# Redesigning a nanobody against a Streptomyces putative regulatory protein

The target was a putative regulatory protein from Streptomyces.

Target sequence: MSEDALTRTINGRLERQAVLYDNAKSLRFIITEPVLRWRIVQPQMMAAQLDRIVSISRLSHVDIRIVPLRVQQHDIANHAFVIRDDRMVTVETVHAEVVVTDPRDVSLYVDKFEGFERAALAGDEMRNLIESIRNDFLREQETG

Starting nanobody, numbered sequentially along the chain: EVQLVESGGGLVQAGGSLRLSCVASGITVSKSMLAWYRQPPGNERDWVATIYKEKIEYADSVKGRFTVSRDNAKNTLYLQMNSLEPEDTATYYCWDVHNMIWGQGTLVTVSS

The predicted pose of the binder on its target:
Amino acid sequence: MSEDALTRTINGRLERQAVLYDNAKSLRFIITEPVLRWRIVQPQMMAAQLDRIVSISRLSHVDIRIVPLRVQQHDIANHAFVIRDDRMVTVETVHAEVVVTDPRDVSLYVDKFEGFERAALAGDEMRNLIESIRNDFLREQETG
Amino acid sequence: EVQLVESGGGLVQAGGSLRLSCVASGITVSKSMLAWYRQPPGNERDWVATIYKEKIEYADSVKGRFTVSRDNAKNTLYLQMNSLEPEDTATYYCWDVHNMIWGQGTLVTVSS
């Protein structure tokens, strides 16, 4: 669990909180905009989750990037995955967790992650997009 | 259970100062990522400042005027607001990032 120095994930869960606060780890998250808009909970809780993401993005060891809906993409994420130290990839399917350790297969995930990383919004642009989505949910709560 | 209780709001003239307090229970302020937000009347919540360990970040609109601090013995987060302007009028909220808990808010009104 805490042995990894670098974790990179596309659409992975931000709820694994102990790792988020360990400065010795480097965490790189890519989140696609549809995931940010997918309402599993009430609009107030959606807005709170988005505010949490913005706050976490200010941690120096955490890099969060957003793939926006409005920009043409040249690749498909296919599914969520987590890359650990470029040695192992985990994928949670409906029925099981799949573990990938063959270096050739792991490199496919690394290449896919790096491609999206280059195209995604970072920094203040990323935070501004998230806050805009958050505000949309707050207006929806007000029936607007 | 995590609770955040803000206090210290009130009516102040432009150019004045106020100190807001956020008393926490269920978390340790010195080990938590905490933030101040504000919601102007009729508008959305805006980020003001975030503190985690020794790092403090401020929104551009408040830099140089607002200061975040902690009193670990009282488990309390503070927002010192100086050189207040009418545009600073808002309900100010304390926010626990990890637990996603808001306080109830404290109203600050800055009159011209």
């Amino acid at each position: 669990m805490s042995e990894d120095a670098l974790t990179r994930t596309i659409n992975g869960r931000l709820e694994r909180q102990a790792v988020l606060y360990d400065n010795a780890k480097s965490l790189r998250f890519i989140i696609t905009e549809p995931v940010l808009r997918w309402r599993i909970v009430q609009p107030q809780m959606m807005a709170a989750q988005l505010d949490r993401i913005v706050s976490i993005s200010r941690l120096s060891h955490v890099d969060i990037r957003i793939v926006p809906l409005r920009v043409q993409q040249h690749d498909i994420a296919n599914h969520a995955f987590v890359i650990r130290d470029d040695r192992m990839v985990t994928v949670e399917t409906v029925h099981a967790e799949v573990v990938v350790t063959d270096p050739r297969d792991v490199s496919l995930y690394v290449d896919k992650f790096e491609g999206f990383e280059r195209a995604a919004l970072a920094g203040d642009e990323m935070r501004n997009l998230i806050e805009s989505i958050r505000n949309d949910f707050l207006r929806e709560q007000e029936t607007g | 259970e995590v609770q955040l209780v803000e206090s210290g709001g009130g009516l102040v003239q432009a150019g004045g100062s106020l100190r807001l307090s956020c008393v926490a229970s269920g978390i340790t302020v010195s080990k938590s990522m905490l933030a101040w937000y504000r919601q102007p009347p009729g508008n959305e919540r805006d980020w003001v400042a975030t503190i985690y360990k020794e790092k403090i970040e401020y929104a551009d609109s408040v830099k140089g005027r607002f200061t975040v601090s902690r009193d670990n013995a009282k488990n309390t987060l503070y927002l010192q607001m100086n050189s207040l302007e009418p545009e600073d009028t808002a309900t100010y909220y304390c926010w626990d990032v990890h637990n996603m808990i808001w306080g109830q808010g404290t109203l600050v009104t800055v009159s011209s």

All structures and outcomes here are computed predictions, and none has been checked by experiment.

## 1. Y52W and H98Y

The first candidate enlarged two of the binder's aromatic residues. Y52, in CDR2, lay against target Y21 and L59 and hydrogen-bonded to the Y21 backbone, while H98, in CDR3, touched target Q17 and Y21.

This variant was predicted to bind about as well as the starting nanobody, which remained the template, the best design so far. W52 kept both neighbours but lost the hydrogen bond. Y98 met target Q17 and L20 and made a backbone hydrogen bond with R52, while binder W95 lost contact with target D51. Gains and losses may have cancelled.

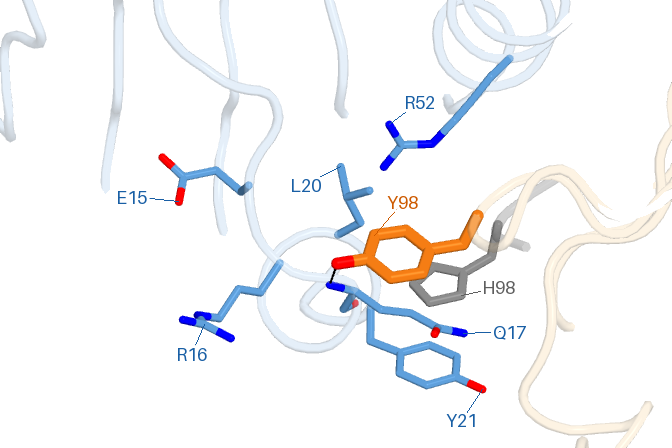
H98Y, with the old side chain in gray, the new one in orange, and target residues including Q17, L20, Y21 and R52 in blue. Dashes in these pictures mark polar contacts in a single prediction; some don't hold up in repeat predictions, and the text doesn't count them.

## 2. K55P

Binder K55, in CDR2, only grazed target R58 and S60. With proline there, the predicted outcome was essentially no change in affinity, and the template stayed. P55 still brushed S60, and binder E44 lost its salt bridge to target R139. Neither the lysine nor that bridge appeared essential.

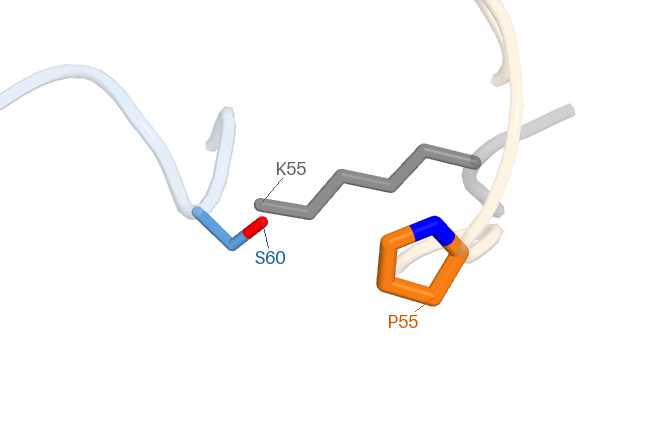
K55P near target S60, with the old binder laid onto the new pose.

## 3. Y52M, K55Q and M100L

This candidate replaced binder Y52, which rested on target Y21 and L59, the loosely engaged K55, and M100 in CDR3, which lay along target A48, Q49 and R52.

In the prediction it roughly matched the template, so it was not kept. M52 lost the tyrosine's hydrogen bond but added target L20, Q55 touched target L59 and hydrogen-bonded to S60, and L100 kept the methionine's neighbours. Binder K31, S32 and M33 gained backbone hydrogen bonds with target Y21, which binder H98 no longer touched. The contacts do not explain why this brought no net benefit.

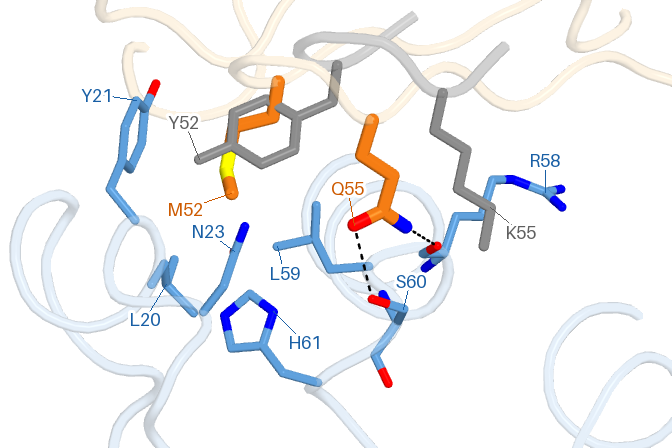
Y52M and K55Q beside target L20, Y21, R58, L59 and S60.

## 4. V97N

Binder V97, in CDR3, sat against R52 and S55 on a target helix. In the V97N variant, the modelled bond with the target was weaker than in the template, and valine stayed. No reliable bound arrangement emerged. Asparagine is close to valine in size but polar, so it may have shed water without finding hydrogen-bond partners in return.

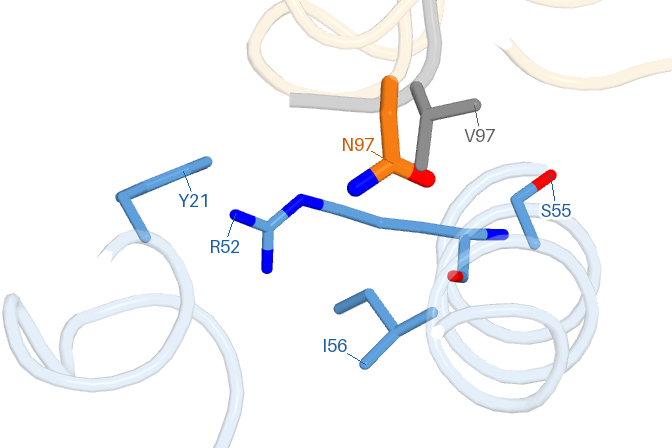
V97N among target Y21, R52, S55 and I56.

## 5. M33F

Binder M33, in CDR1, leaned on target S55 and L59. Once M33F was introduced, the nanobody became a tighter binder in the prediction, and this candidate became the template.

F33 kept both contacts and added target Y21 and I56, although binder H98 lost its packing against Y21. A broad, rigid ring probably filled this largely hydrophobic patch better than a slender, flexible methionine.

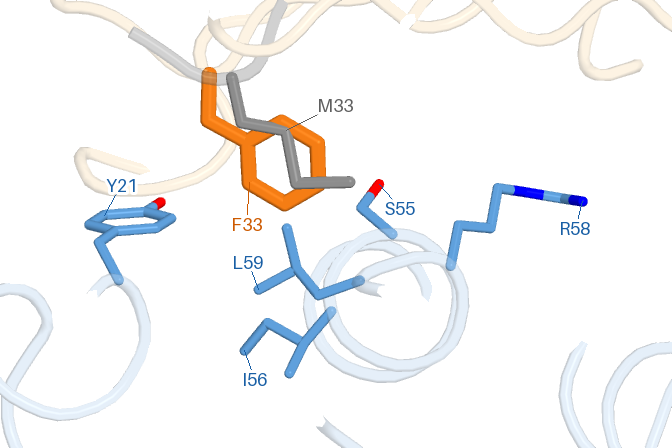
M33F with target Y21, S55, I56, R58 and L59.

## 6. K53S

Binder K53, in CDR2, made only glancing contact with target Y21 and N23. For the K53S variant, computed binding was about the same, leaving the template unchanged. S53 had no lasting contact with the target, which suggests that the lysine had contributed little.

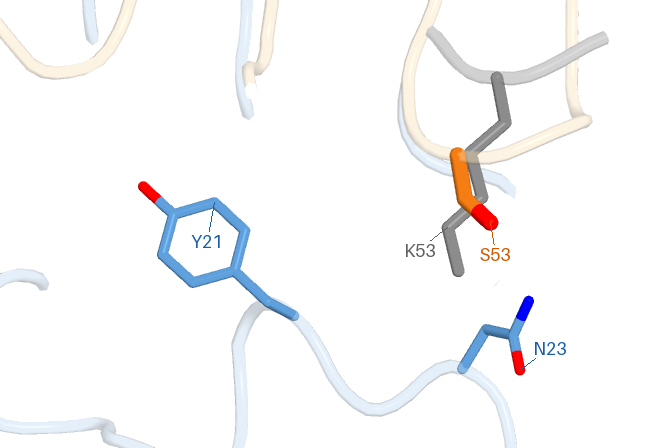
K53S near target Y21 and N23.

## 7. Y52M and V97I

In the template, binder Y52 lay on target Y21 and L59, while V97 touched target R52 and S55 and shared a backbone hydrogen bond with R52. Replacing both gave a predicted loss of affinity, and the pair was dropped.

M52 and I97 kept those contacts. Binder K53 gained a hydrogen bond to the target Y21 backbone, and binder W95 lost target A48. The larger isoleucine may have nudged CDR3 out of place, but neither replacement was tested alone.

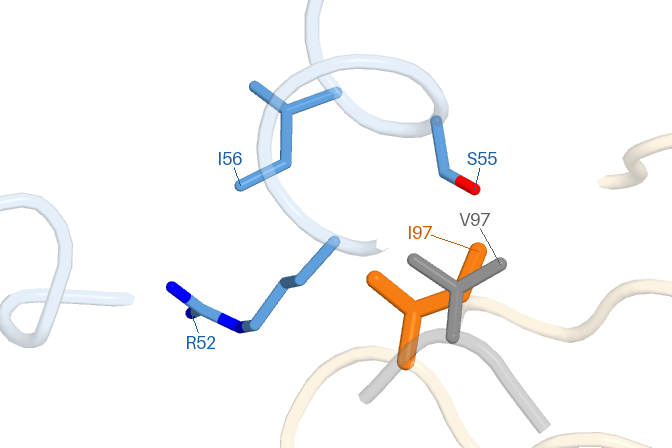
V97I against target R52, S55 and I56.

## 8. F33L

Binder F33 spanned target Y21, S55, I56 and L59. The binder with F33L was predicted to underperform the template and was set aside.

L33 touched the same residues, and contacts even appeared elsewhere: binder Y37 with target D51, binder E44 with target L138, and a salt bridge from binder E57 to target R58. The contacts alone do not explain the loss. Perhaps leucine reached the same neighbours while filling the space between them less completely.

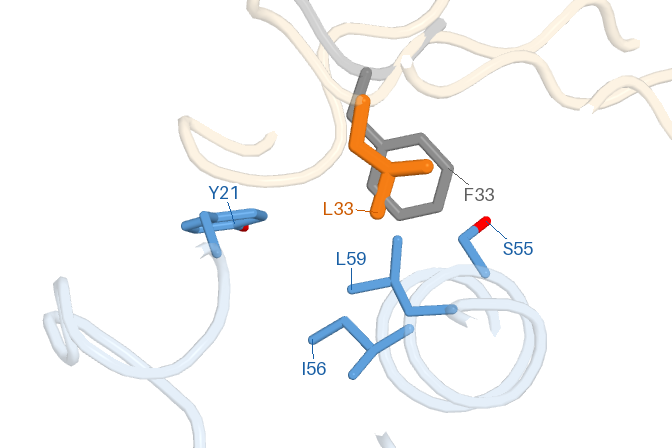
F33L among target Y21, S55, I56 and L59.

## 9. F33P

Next, proline replaced the binder's F33 ring on target Y21, S55, I56 and L59. The computed bond with the target was far weaker than in the template, which was retained. The nanobody could not be placed with confidence. Proline offers much less surface, lacks a backbone NH and restricts the chain, so it may have both vacated the patch and distorted CDR1.

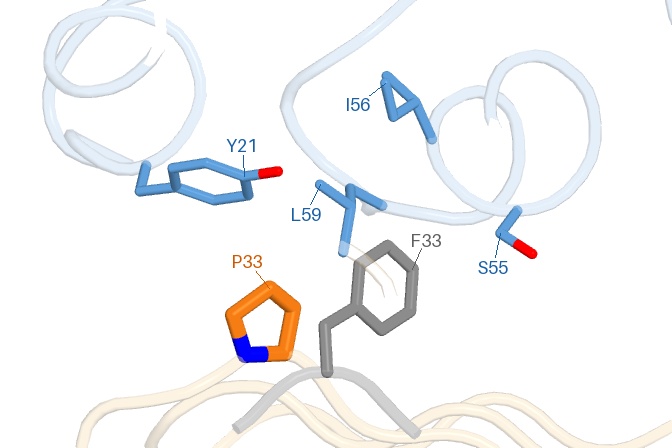
F33P with target Y21, S55, I56 and L59.

## 10. W95K

Binder W95, in CDR3, covered target A48, D51 and R52. Once W95K was introduced, the nanobody became a far weaker predicted binder, so tryptophan stayed.

There was no trustworthy pose to inspect. Lysine could in principle pair with target D51, but it would also bring positive charge near R52, and it probably could not substitute for a broad ring lying on the helix.

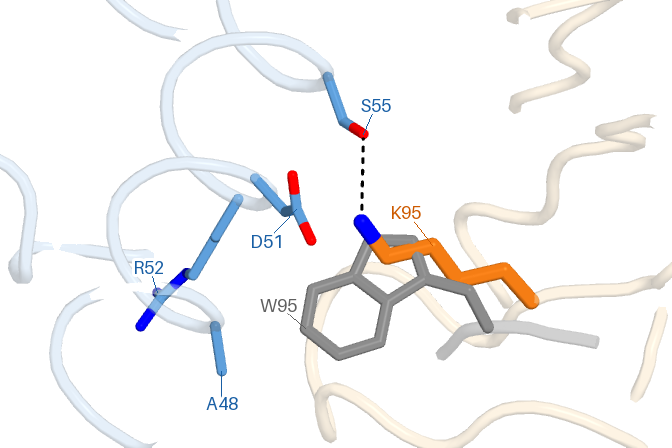
W95K beside target A48, D51, R52 and S55.

## 11. F33D and V97N

This candidate put polar groups at binder F33, which touched target Y21, S55, I56 and L59, and at V97, which touched target R52 and S55.

The variant was predicted to bind far worse and was discarded. Its position on the target was uncertain. V97N alone had been less damaging, which suggests that a charge on the hydrophobic patch added a penalty of its own.

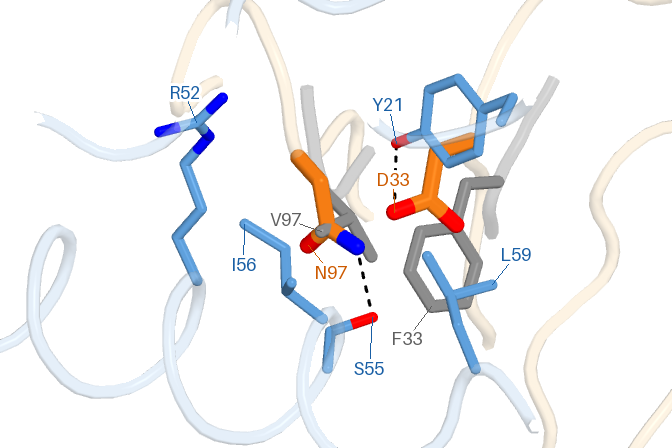
F33D and V97N with target Y21, R52, S55, I56 and L59.

## 12. Y52F, K53N and K55R

Three of the binder's CDR2 residues changed together. Y52 had rested on target Y21 and L59, K53 had skimmed target Y21 and N23, and K55 had just reached target S60. The predicted outcome was a gain of affinity, and all three replacements joined F33 in the template.

F52 kept the tyrosine's neighbours, N53 grazed target N23, and R55 lay against target S60 and hydrogen-bonded to it. That bond may have helped, and the tyrosine hydroxyl seemed dispensable, but no single replacement can be credited.

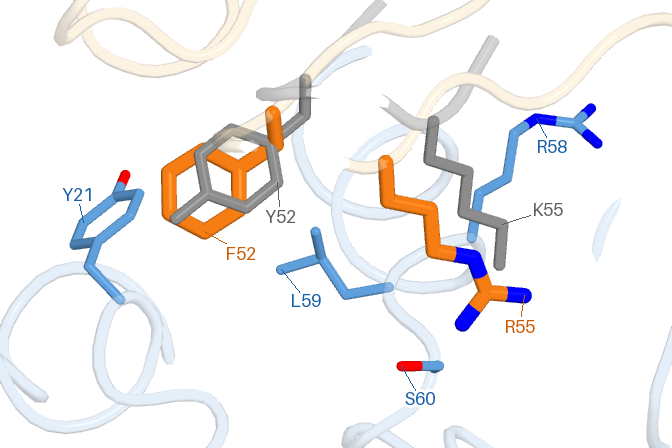
Y52F and K55R beside target Y21, R58, L59 and S60.

## 13. F33D and H98D

Aspartates replaced binder F33, now on target S55, I56 and L59, and H98, which lightly touched target Y21 and R52. This candidate fell far short of the template in the prediction and was not kept.

No dependable complex emerged. As in the earlier F33D candidate, trading a hydrophobic ring for a charge was a likely cause, leaving the effect of H98D unknown.

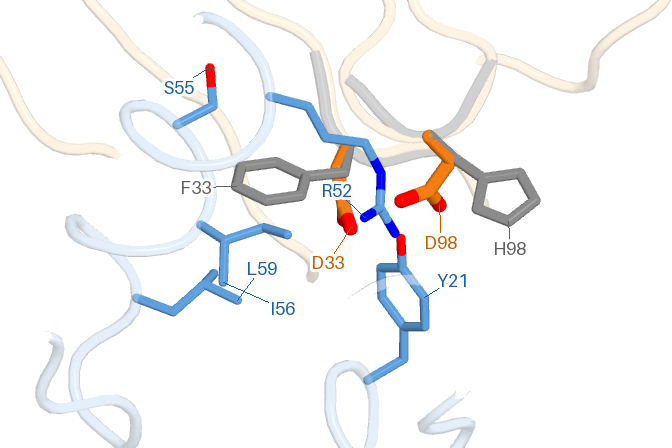
H98D and F33D near target Y21, R52, S55, I56 and L59, with the variant laid onto the earlier design's pose.

## 14. M100F

Binder M100 ran along target A48, Q49 and R52. In the M100F variant, the modelled bond was far weaker than in the template, and methionine stayed.

The new contacts could not be reliably assigned. Leucine had been tolerated here alongside other replacements, so this site may accept aliphatic chains yet lack room for a rigid ring.

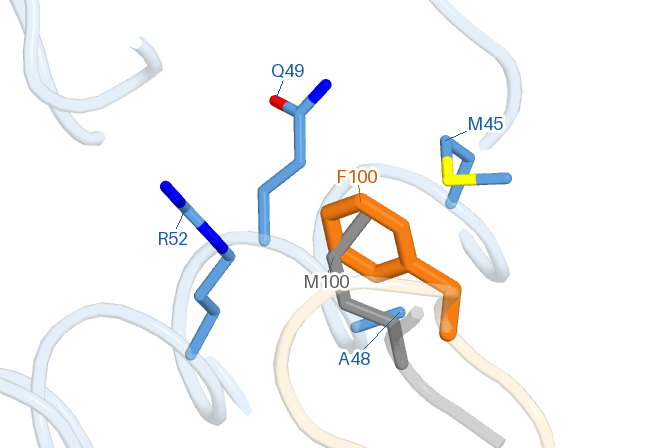
M100F with target M45, A48, Q49 and R52.

## 15. F33S

Serine replaced binder F33 on target S55, I56 and L59. With F33S, the nanobody was expected to become a much weaker binder, and the template stood. No convincing bound position was found. Serine is small and polar but uncharged, so losing the hydrophobic bulk appeared damaging even without adding a charge.

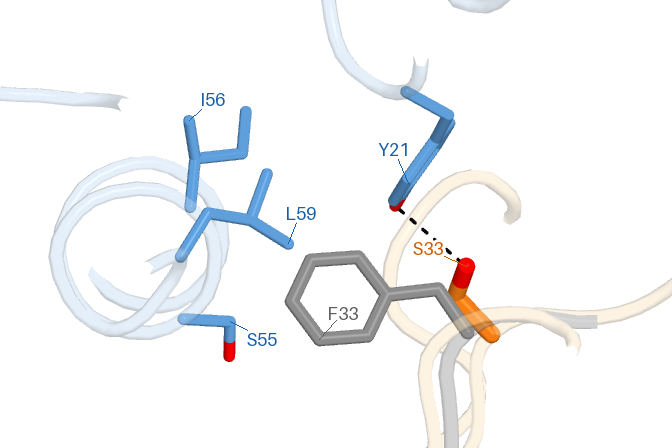
F33S among target Y21, S55, I56 and L59.

## 16. R55Q and H98F

Binder R55 touched and hydrogen-bonded to target S60, while H98 only brushed target Y21 and R52. With both replaced, the interface was predicted to bind better, and the pair was kept.

Q55 lay against target L59 and S60, hydrogen-bonding to the S60 side chain and the backbones of R58 and S60. F98 settled onto target Q17, L20 and Y21, while binder W102 lost contact with target D51. The amide plausibly suited the loop's exposed polar groups, and the phenyl ring the hydrophobic side chains nearby. Their shares of the gain are unknown, and glutamine at binder position 55 had also appeared in the neutral third candidate.

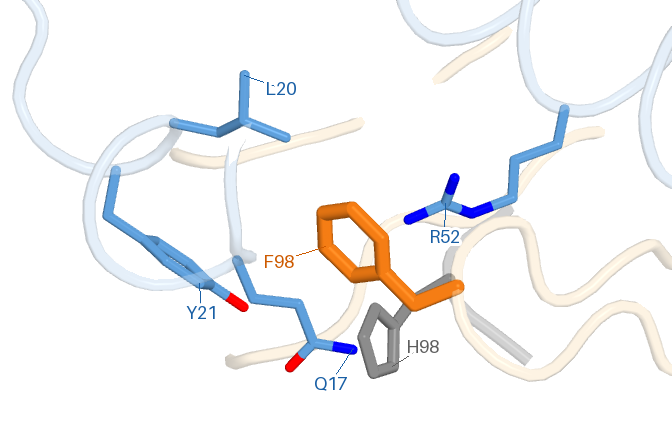
H98F beside target Q17, L20, Y21 and R52.

## The final design

Candidate 16 was the best overall, carrying M33F, Y52F, K53N, K55Q and H98F relative to the start. It was predicted to bind far better than the starting nanobody, with moderate confidence in the modelled interface.

Final sequence: EVQLVESGGGLVQAGGSLRLSCVASGITVSKSFLAWYRQPPGNERDWVATIFNEQIEYADSVKGRFTVSRDNAKNTLYLQMNSLEPEDTATYYCWDVFNMIWGQGTLVTVSS

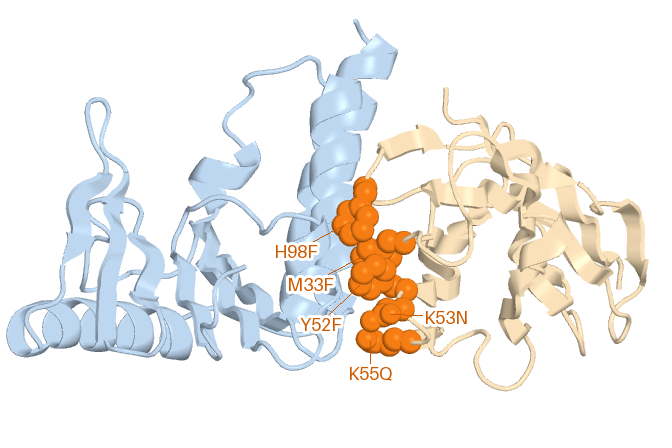
The whole final complex, with the target in pale blue, the binder in pale orange and the side chains that differ from the start as orange spheres.

## What this target wants from a binder

The predictions favor a well-fitted hydrophobic core. The clearest preference is phenylalanine at binder position 33, against target S55, I56 and L59. In CDR3, they favor keeping the broad W95, compact V97 and flexible M100 along the target's helical surface from M45 to S55. The binder's framework residues E44 and W47 also touched the target, but were never varied.

Around that core, the predictions favor phenylalanines at binder positions 52 and 98, beside target L20 and Y21, and a hydrogen-bonding side chain such as glutamine at 55, facing target S60. These preferences are less certain because they came from combined replacements. Binder position 53 appeared tolerant.

The predictions argue against leucine at binder position 33, and strongly against proline, serine or aspartate there. They also disfavor lysine at 95, asparagine at 97 and phenylalanine at 100. Shape seems to matter as well as hydrophobicity: the same methionine-to-phenylalanine replacement improved predicted binding at position 33 and sharply weakened it at 100.